Designing a minibinder against a bacterial SRPBCC family protein

A tryptophan stands out on one helix of this bacterial SRPBCC family protein, its broad ring touched by side chains from the beginning, middle and end of a 65-residue minibinder. The rest of the site mixes aromatic residues, leucines and methionines with several lysines. Every complex described here is a computed model, and every binding outcome is predicted from those models, not measured.

Target sequence: MKVMNIHERNMKVEPVKAGGAIDGLSGREDFLWPRHRWPAMEFDGPLAVGASGGHGPVRYSVTEYVPGRRVEFRFSGTGLTAGLDGRHFFEVIPRNGHVVLRHVVDAECDFKSWMKWQLLVGPLHDALLEDALAGVDHKLADGEARLPSWSPWVRFLRWMLEKKRQKASGTPH

Starting binder sequence: MKYFDFSKEELEELAKEIGYKGPAEYFDIRDPKIIEAIINYLLGPEFQDLSEEELEILYEKLKNF

Computed backbone of the complex, before any changes:
């Protein structure tokens, strides 16, 4: 079964500024990944081909990096996305007078993993990526300061995953 | 409604995978007990400890979805 998921934002900014958002991923100055609302993107080394990591229960490694233009990840065989065989990537696409900042998930999976995407992973992923793109649009362009609202389902899923994380750690909250 | 938009065949396969044994016309993925069973199938049994209040919150959020 196929998972194809695309999120994008058109911005009236110089391509180098949008490229800076890609280059900053997992770093101290990361303003693309919405780490104030979601688990931070982290790797075992610098953002470069062969770096391994992910965000929270989602695990992946860097397979391509073109500074200022594109970074591609391949899903690892572990964690929440263990059943996804494929890739996800950010890219900057220059247009006349603007840029498109795009994120794509392109993967194959079985029925169980496809159901997990449709009910759980996909809704969370969409909310995360729209937060990311809204934040970059606000920071670099004339985009709205207010972040998107999460759906009631996304709010429930986040609450449930946080409750599970607290039980696993044994830490009172 | 990008998500929860399943074909009849997809719902029948899901019902089979989670071991649903009731009448097919009562298999509703918005039912709190069914969604809990689906979550346990997809993520593991650790989610089966939802309280009655938590199931009610889930039902409220899903019945109009």
């Amino acid at each position: 079964m196929k998972v194809m998921n695309i999120h994008e934002r058109n911005m009236k900014v110089e391509p180098v500024k949008a490229g800076g958002a890609i280059d900053g991923l997992s770093g101290r100055e990361d303003f693309l990944w919405p780490r104030h609302r979601w688990p931070a993107m982290e790797f075992d080394g610098p953002l470069a081909v062969g770096a391994s990591g992910g965000h929270g229960p989602v695990r992946y490694s860097v397979t391509e990096y073109v500074p200022g233009r594109r970074v591609e990840f391949r899903f690892s065989g572990t964690g929440l996305t263990a059943g996804l065989d494929g890739r996800h990537f950010f890219e900057v696409i220059p247009r006349n007078g603007h840029v498109v900042l795009r994120h794509v998930v392109d993967a194959e999976c079985d029925f169980k993993s496809w159901m997990k995407w449709q009910l759980l992973v996909g809704p969370l992923h969409d909310a995360l990526l729209e937060d990311a793109l809204a934040g970059v649009d606000h920071k670099l362009a004339d985009g709205e300061a207010r972040l998107p609202s999460w759906s009631p389902w996304v709010r429930f899923l986040r609450w449930m995953l946080e409750k599970k994380r607290q039980k696993a750690s044994g830490t009172p909250h | 409604m990008k998500y929860f938009d399943f074909s009849k065949e997809e719902l029948e396969e899901l019902a089979k995978e989670i071991g649903y044994k009731g009448p097919a016309e009562y298999f509703d993925i918005r039912d709190p007990k069914i969604i809990e069973a689906i979550i346990n199938y997809l993520l593991g049994p650790e989610f089966q400890d939802l309280s009655e209040e938590e199931l009610e919150i889930l039902y409220e959020k899903l019945k109009n979805f």

The tryptophan is the target's W153, contacted by binder residues F4, I35, L58, L62 and F65. The binder's first helix lies against target F111 and W114, its second reaches M115 and L120, and its third meets F156, W159 and K163. Residues numbered above 65 always belong to the target, and lower numbers are the binder's unless marked otherwise. Each candidate is made from, and compared with, the best design so far, called the template.

Problem: Y3, in the opening loop, lies against Q118 and P123 and hydrogen-bonds to D126 and the backbone of G122. L42, on helix 2, sits among K112, M115, K116 and L120. What do Y3N and L42E do together?

Solution: The candidate ranks worse, and the starting design remains the template. The binder cannot be placed reliably. Losing an aromatic ring or putting a charge among nonpolar groups could each be responsible.

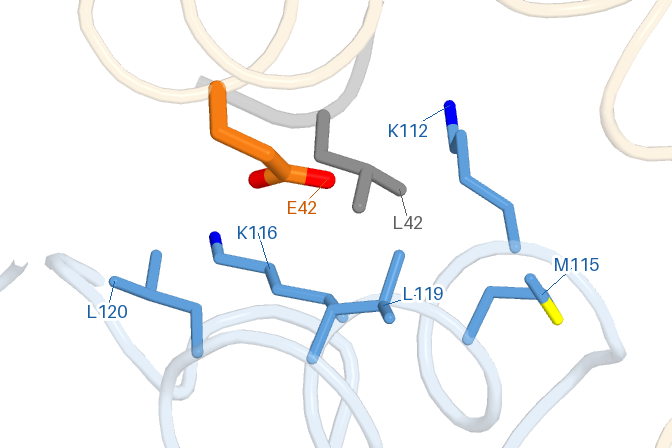
L42E beside target K112, M115, K116 and L120, with the old side chain gray, the new one orange and target residues blue. Dashes in these pictures mark polar contacts in a single prediction; only those that persist from model to model count as bonds in the text.

Problem: F4, also in the opening loop, touches L119 and W153. What if F4L is paired with L42K, which replaces the leucine beside M115 and L120 with a positive residue?

Solution: The pair is disfavored by the calculation and is dropped. No dependable binding position emerges. Lysine may be repelled by K112 and K116, though its effect cannot be separated from the loss of the F4 ring.

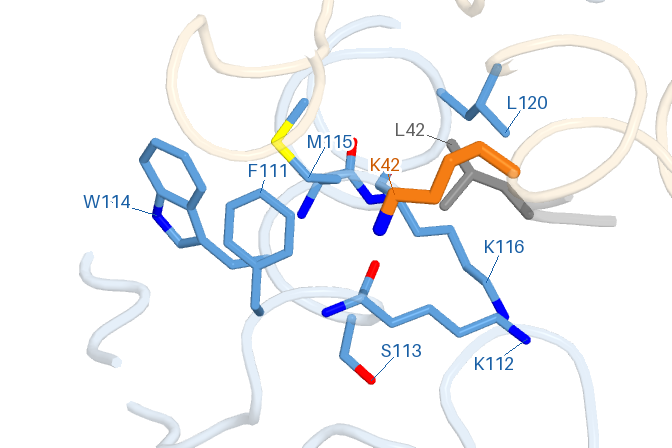
L42K, laid onto the earlier design's pose, with target K112, M115, K116 and L120.

Problem: Neighbors L42 and L43 on helix 2 both contact L120. How does the binder fare with L42G and L43E?

Solution: The result is a predicted loss, so the template stands. The binder's placement is uncertain. Glycine removes a side chain and tends to loosen helices, while glutamate brings charge to a nonpolar contact, and either might hurt.

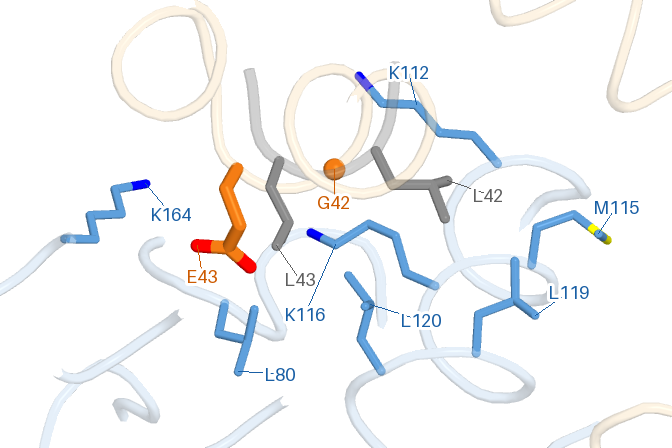
L42G and L43E with target L80, M115, L119, L120 and K164.

Problem: I35, on helix 2, rests against W153. What comes of I35M, an exchange of one hydrophobic side chain for another?

Solution: The modelled interface improves greatly, and I35M enters the template. M35 touches the same tryptophan, so the contacts alone do not explain the gain. Perhaps the flexible, unbranched methionine fits the ring more closely, helped by its polarizable sulfur.

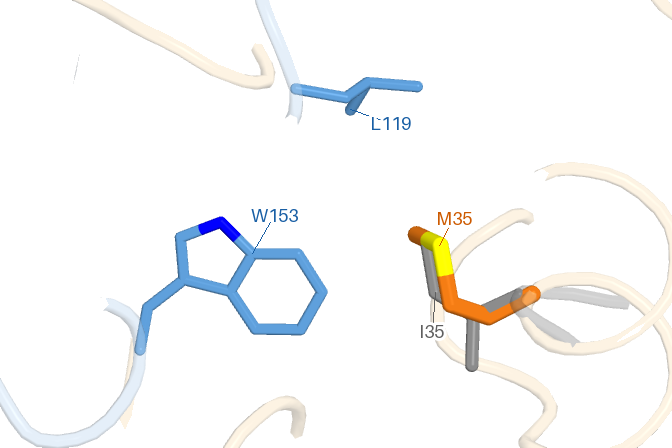
I35M with target L119 and W153.

Problem: L42 lies between M115, L120 and the lysines K112 and K116. What does L42D do on its own?

Solution: It ranks far worse and is discarded, with no trustworthy model of the bound position. This time position 42 is isolated. The nearby lysines apparently cannot compensate for a short, charged side chain in a hydrophobic spot, a reading that also fits the glutamate, lysine and glycine candidates, all of which give up the leucine's nonpolar bulk.

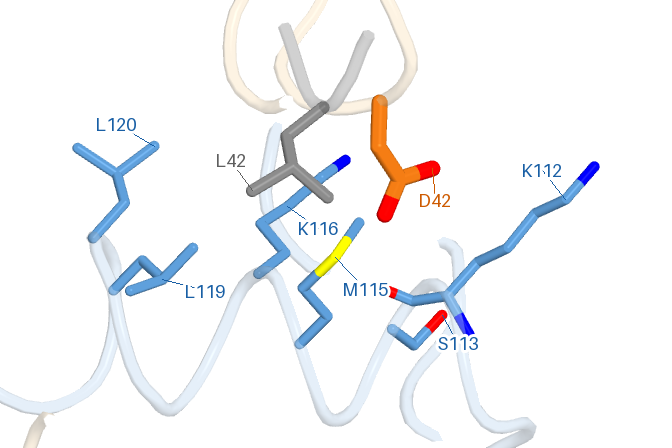
L42D among target K112, M115, K116, L119 and L120.

Problem: E10, on helix 1, lies against the aromatic F111 and W114. How does E10F, which adds a ring of its own, compare?

Solution: It is strongly disfavored, and E10 stays. The binder's position is too uncertain for contacts to supply a reason. Phenylalanine may simply be too bulky here, however suitable its neighbors look.

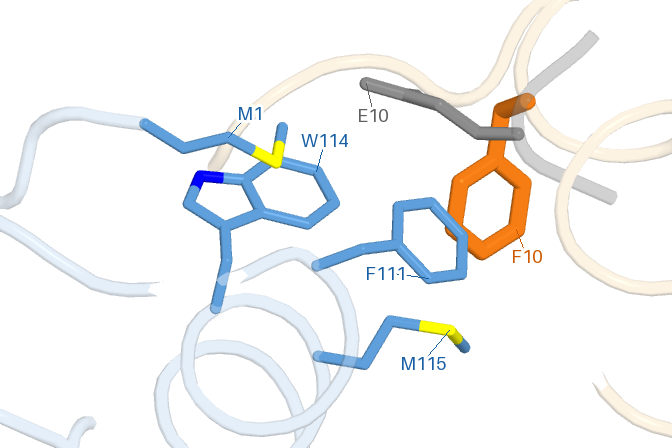
E10F with target F111, W114 and M115.

Problem: K2, in the opening loop, forms a salt bridge with D126 in the starting design but only grazes Q118 in the current template. What is the effect of K2I?

Solution: The modelled interface deteriorates, so the lysine is kept. I2 finds no lasting partner, and Y3 loses its contacts with Q118, G122 and P123. Position 2 may help set the course of the loop.

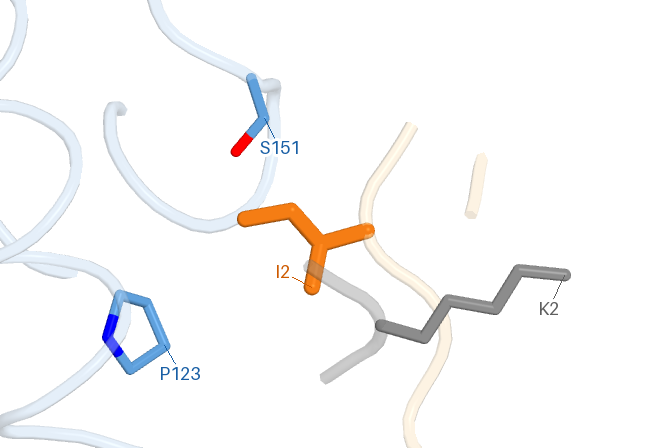
K2I with target P123 and S151, the old binder laid onto the new pose.

Problem: Q48, in the loop between helices 2 and 3, has no consistent contact with the target. What happens with Q48V?

Solution: The ranking is essentially unchanged, and the template keeps Q48. Valine brushes M160 while F47 loses its contact with that residue, possibly an even trade.

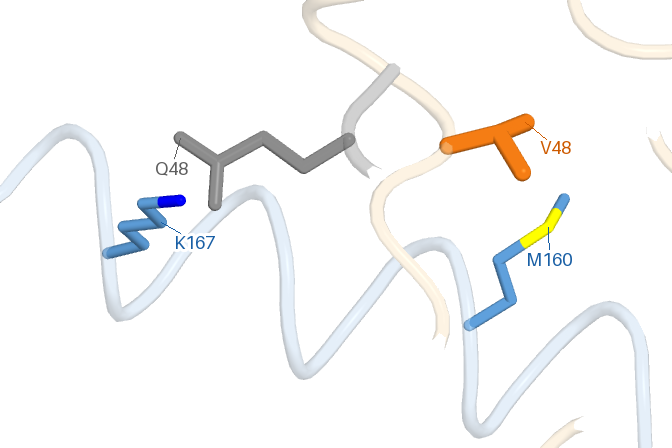
Q48V with target M160 and K167.

Problem: What about Q48D, which turns the same unengaged glutamine into an acid?

Solution: This candidate is favored by the calculation and becomes the template, now carrying I35M and Q48D. D48 makes only glancing contact with K164. Elsewhere, M1 meets W153, L50 meets M160 and K2 regains its salt bridge with D126, while Y3 leaves Q118 and G122 and K61 leaves F156. A negative charge plausibly suits this lysine-rich stretch, although the scattered adjustments may also contribute.

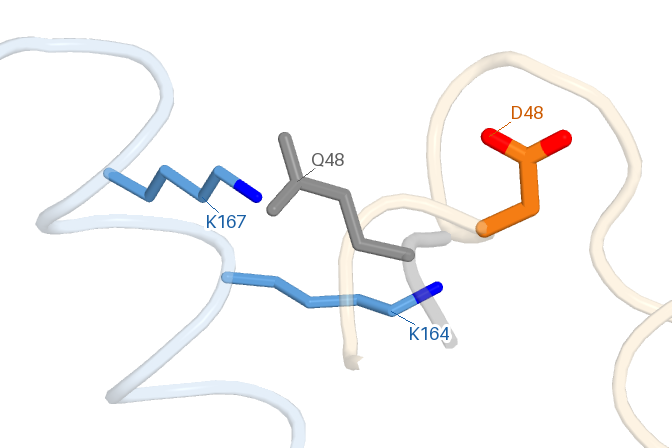
Q48D with target K164 and K167.

Problem: L43, on helix 2, contacts L120, and F47, in the following loop, leans on K164. What do L43F and F47Y bring?

Solution: They bring a large predicted loss, and the pair is set aside. F43 lies against L157, M160 and L161 instead of L120, and Y47 only skims M160. Y3 recovers Q118 and G122, but L14 and E17 come off F111, and I39 comes off M160. The larger ring at 43 may shift the binder, though neither mutation is tested alone.

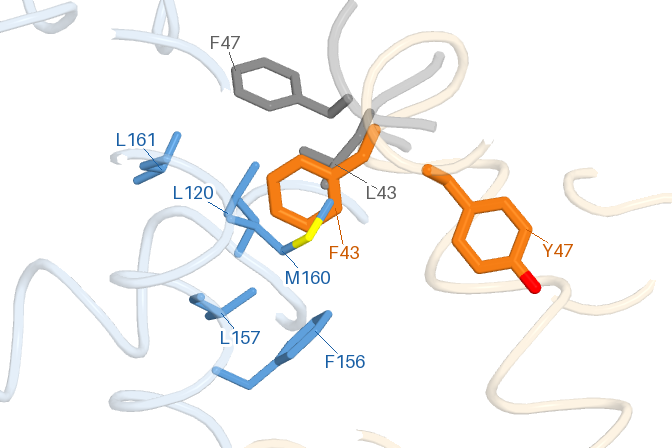
L43F and F47Y with target L120, L157, M160 and L161, the old binder laid onto the new pose.

Problem: F47 rests on K164, while K61, on helix 3, now has no stable partner on the target. How does F47Y fare alongside K61L?

Solution: The candidate ranks far better, and both mutations join the template. Y47 reaches L80 and L161 as well as K164, and L61 settles against P152, W153 and F156. L42 adds L119, L43 adds K164 and S51 hydrogen-bonds to K163, while F65 lets go of P152. Fuller coverage of nonpolar surface is the likely reason, but the credit cannot be divided. Tyrosine is at least compatible with this setting, which casts more suspicion on L43F in the previous candidate.

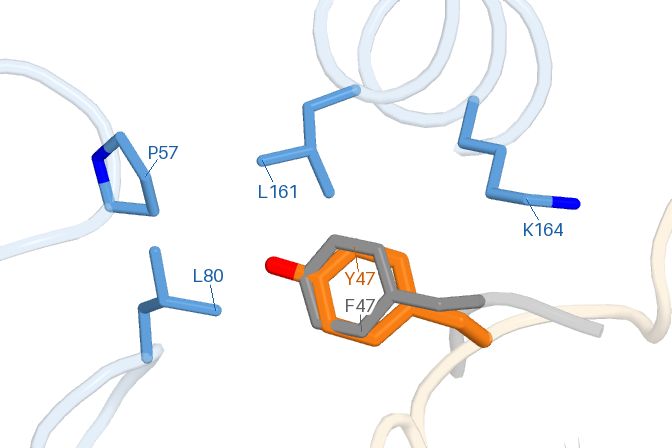
F47Y with target residues P57, L80, L161 and K164.

Problem: M35, on helix 2, lies against W153. What follows from M35S, a change to a small polar residue?

Solution: The modelled interface deteriorates sharply, and methionine stays. S35 makes no sustained target contact, L42 loses K112 and L120, and L43 also loses L120. Serine is probably too short to reach the tryptophan, a contact that may help seat the rest of helix 2.

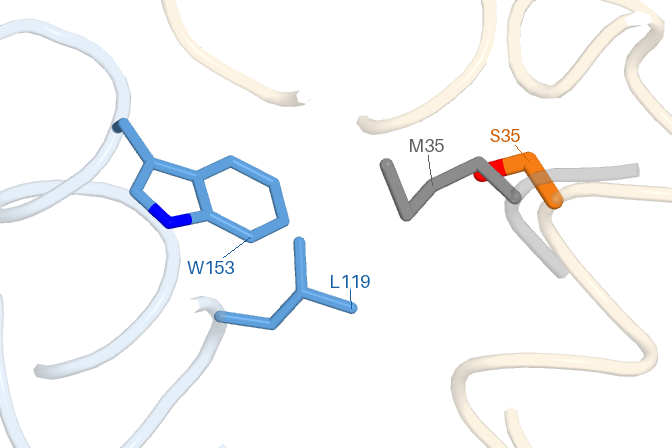
M35S with target L119 and W153.

Problem: E54, on helix 3, runs along W159, M160 and K163 and forms salt bridges with K163 and K164. What does E54P do?

Solution: The calculation heavily disfavors it, leaving the template as it is. P54 retains only W159. L42 loses L119, and K164 loses both its contact with L43 and its hydrogen bond to the D48 backbone. Proline removes the charge and may also distort the helix.

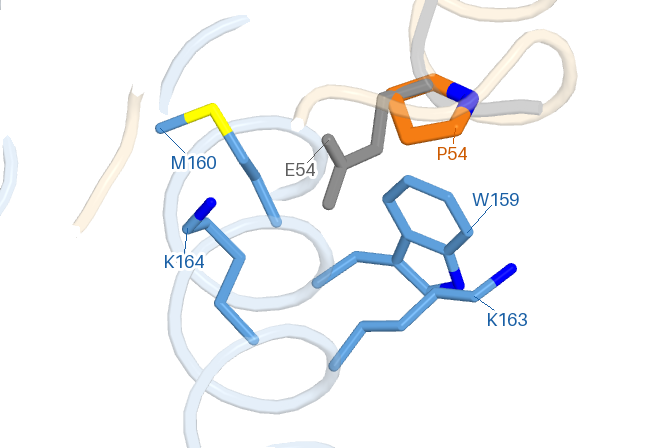
E54P with target W159, M160, K163 and K164.

Problem: I38, on helix 2, lightly touches L119, and E54 pairs with K163 and K164. What happens when I38P is combined with E54D?

Solution: The predicted loss is large, and neither mutation is kept. No reliable bound arrangement is found. Proline could break helix 2, and aspartate, despite keeping the charge, could be too short for the lysines. This candidate cannot distinguish the two.

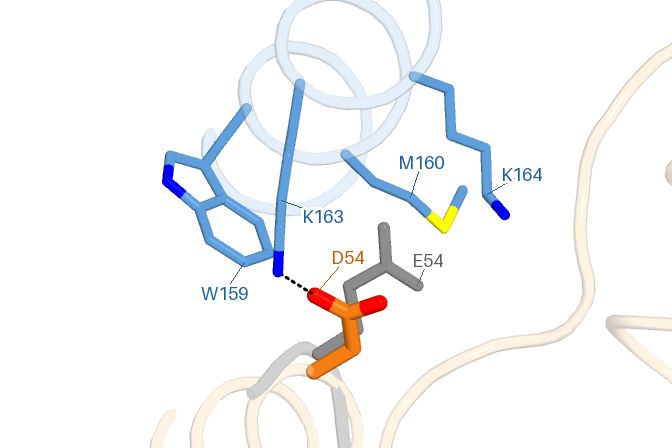
E54D with target W159, M160, K163 and K164.

Problem: E53, on helix 3, touches W159 and makes a salt bridge with K163. How does E53V rank?

Solution: It ranks worse, so E53 remains. Valine does not hold onto the target. The hydrogen bonds from S51 to K163 and from the D49 backbone to K164 disappear, as does the contact of E54 with M160. The glutamate seems to support the polar network around it.

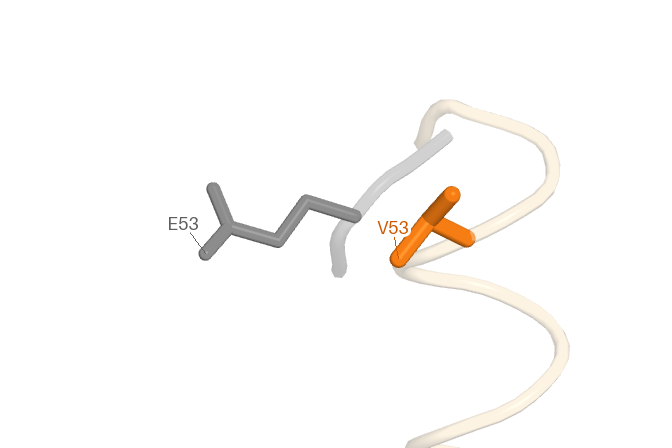
E53V, with the old binder laid onto the new pose and no target residue close enough to be drawn.

Problem: Besides pairing with lysines, E54 contacts the hydrophobic W159 and M160. What is the result of E54Y?

Solution: This candidate is strongly disfavored and goes no further. Y54 touches only W159. The E46 backbone gains a hydrogen bond to K164, but L43 and the backbones of D48 and D49 lose that lysine. Both tyrosine and proline forfeit the salt bridges, which suggests that a well-placed negative charge matters here.

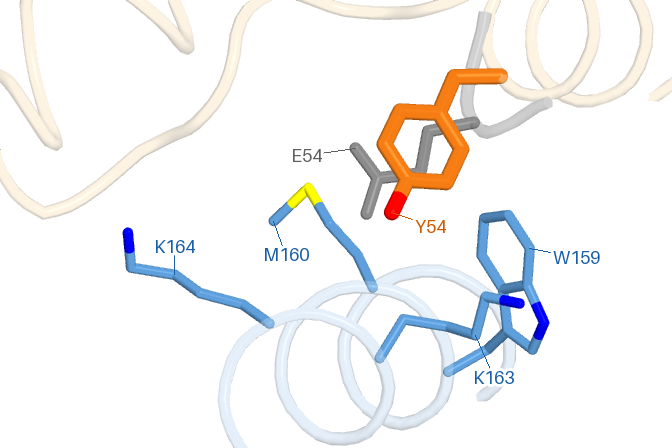
E54Y with target W159, M160, K163 and K164.

Problem: L14, on helix 1, sits against F111 and M115, and L50, in the loop before helix 3, touches M160. What do L14F and L50P do together?

Solution: The pair ranks far worse and is not adopted. F14 keeps the leucine's partners and adds W114, and E17 gains M115. However, P50 has no persistent contact, F6 loses M115, L42 loses L119 and the D49 backbone loses its hydrogen bond to K164. Crowding around M115, a stiffened loop, or both could be the cause.

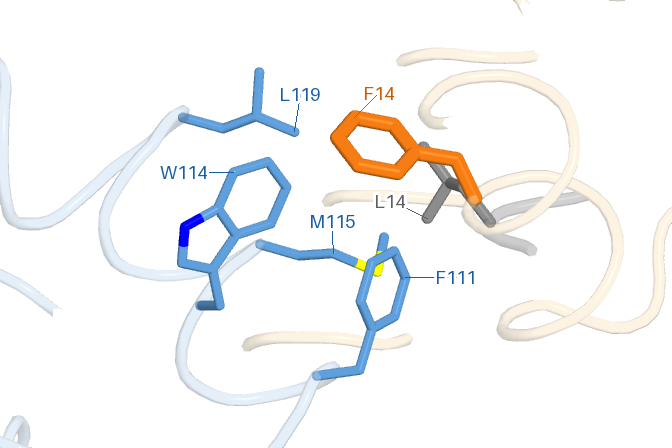
L14F with target F111, W114, M115 and L119.

The best design overall carries I35M, F47Y, Q48D and K61L. It ranks far better than the starting binder, and its interface is modelled with confidence.

Final binder sequence: MKYFDFSKEELEELAKEIGYKGPAEYFDIRDPKIMEAIINYLLGPEYDDLSEEELEILYELLKNF

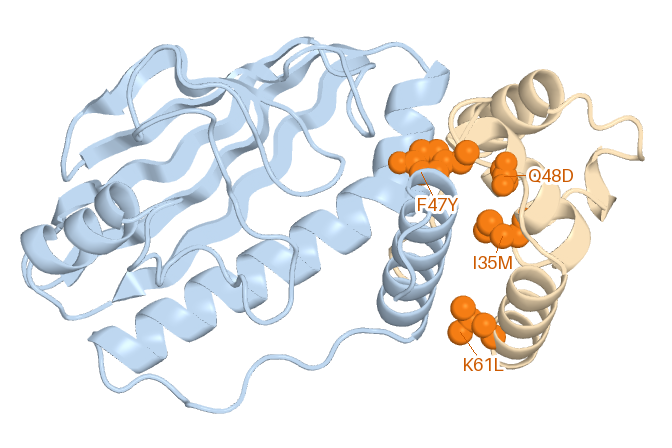
The final complex, with the target pale blue, the binder pale orange and side chains that differ from the start shown as orange spheres.

For this target, the predictions favor a binder that surrounds W153 with hydrophobic side chains. Methionine at 35 is preferred over isoleucine or serine, and M1, Y3, F4, L58 and L61 complete the cluster. A second nonpolar patch, around target M115, L119 and L120, is best served by leucine at 42, supported by F6, L14 and L43. Tyrosine at 47, reaching L80 and L161, is favored together with leucine at 61.

Near target K163, K164 and K167, the calculation prefers acids. Glutamates at 53 and 54 lie against W159 while forming salt bridges. Aspartate at 48 pairs with K167 in the final model and hydrogen-bonds to K164 through its backbone.

The predictions argue against a charge at 42, a small polar residue at 35, removing the acid at 53 or 54, and the hydrophobic swaps K2I and E10F. They also suggest caution with prolines in the contacting helices and loop, and with larger rings at 14 and 43, although most of that evidence comes from paired mutations.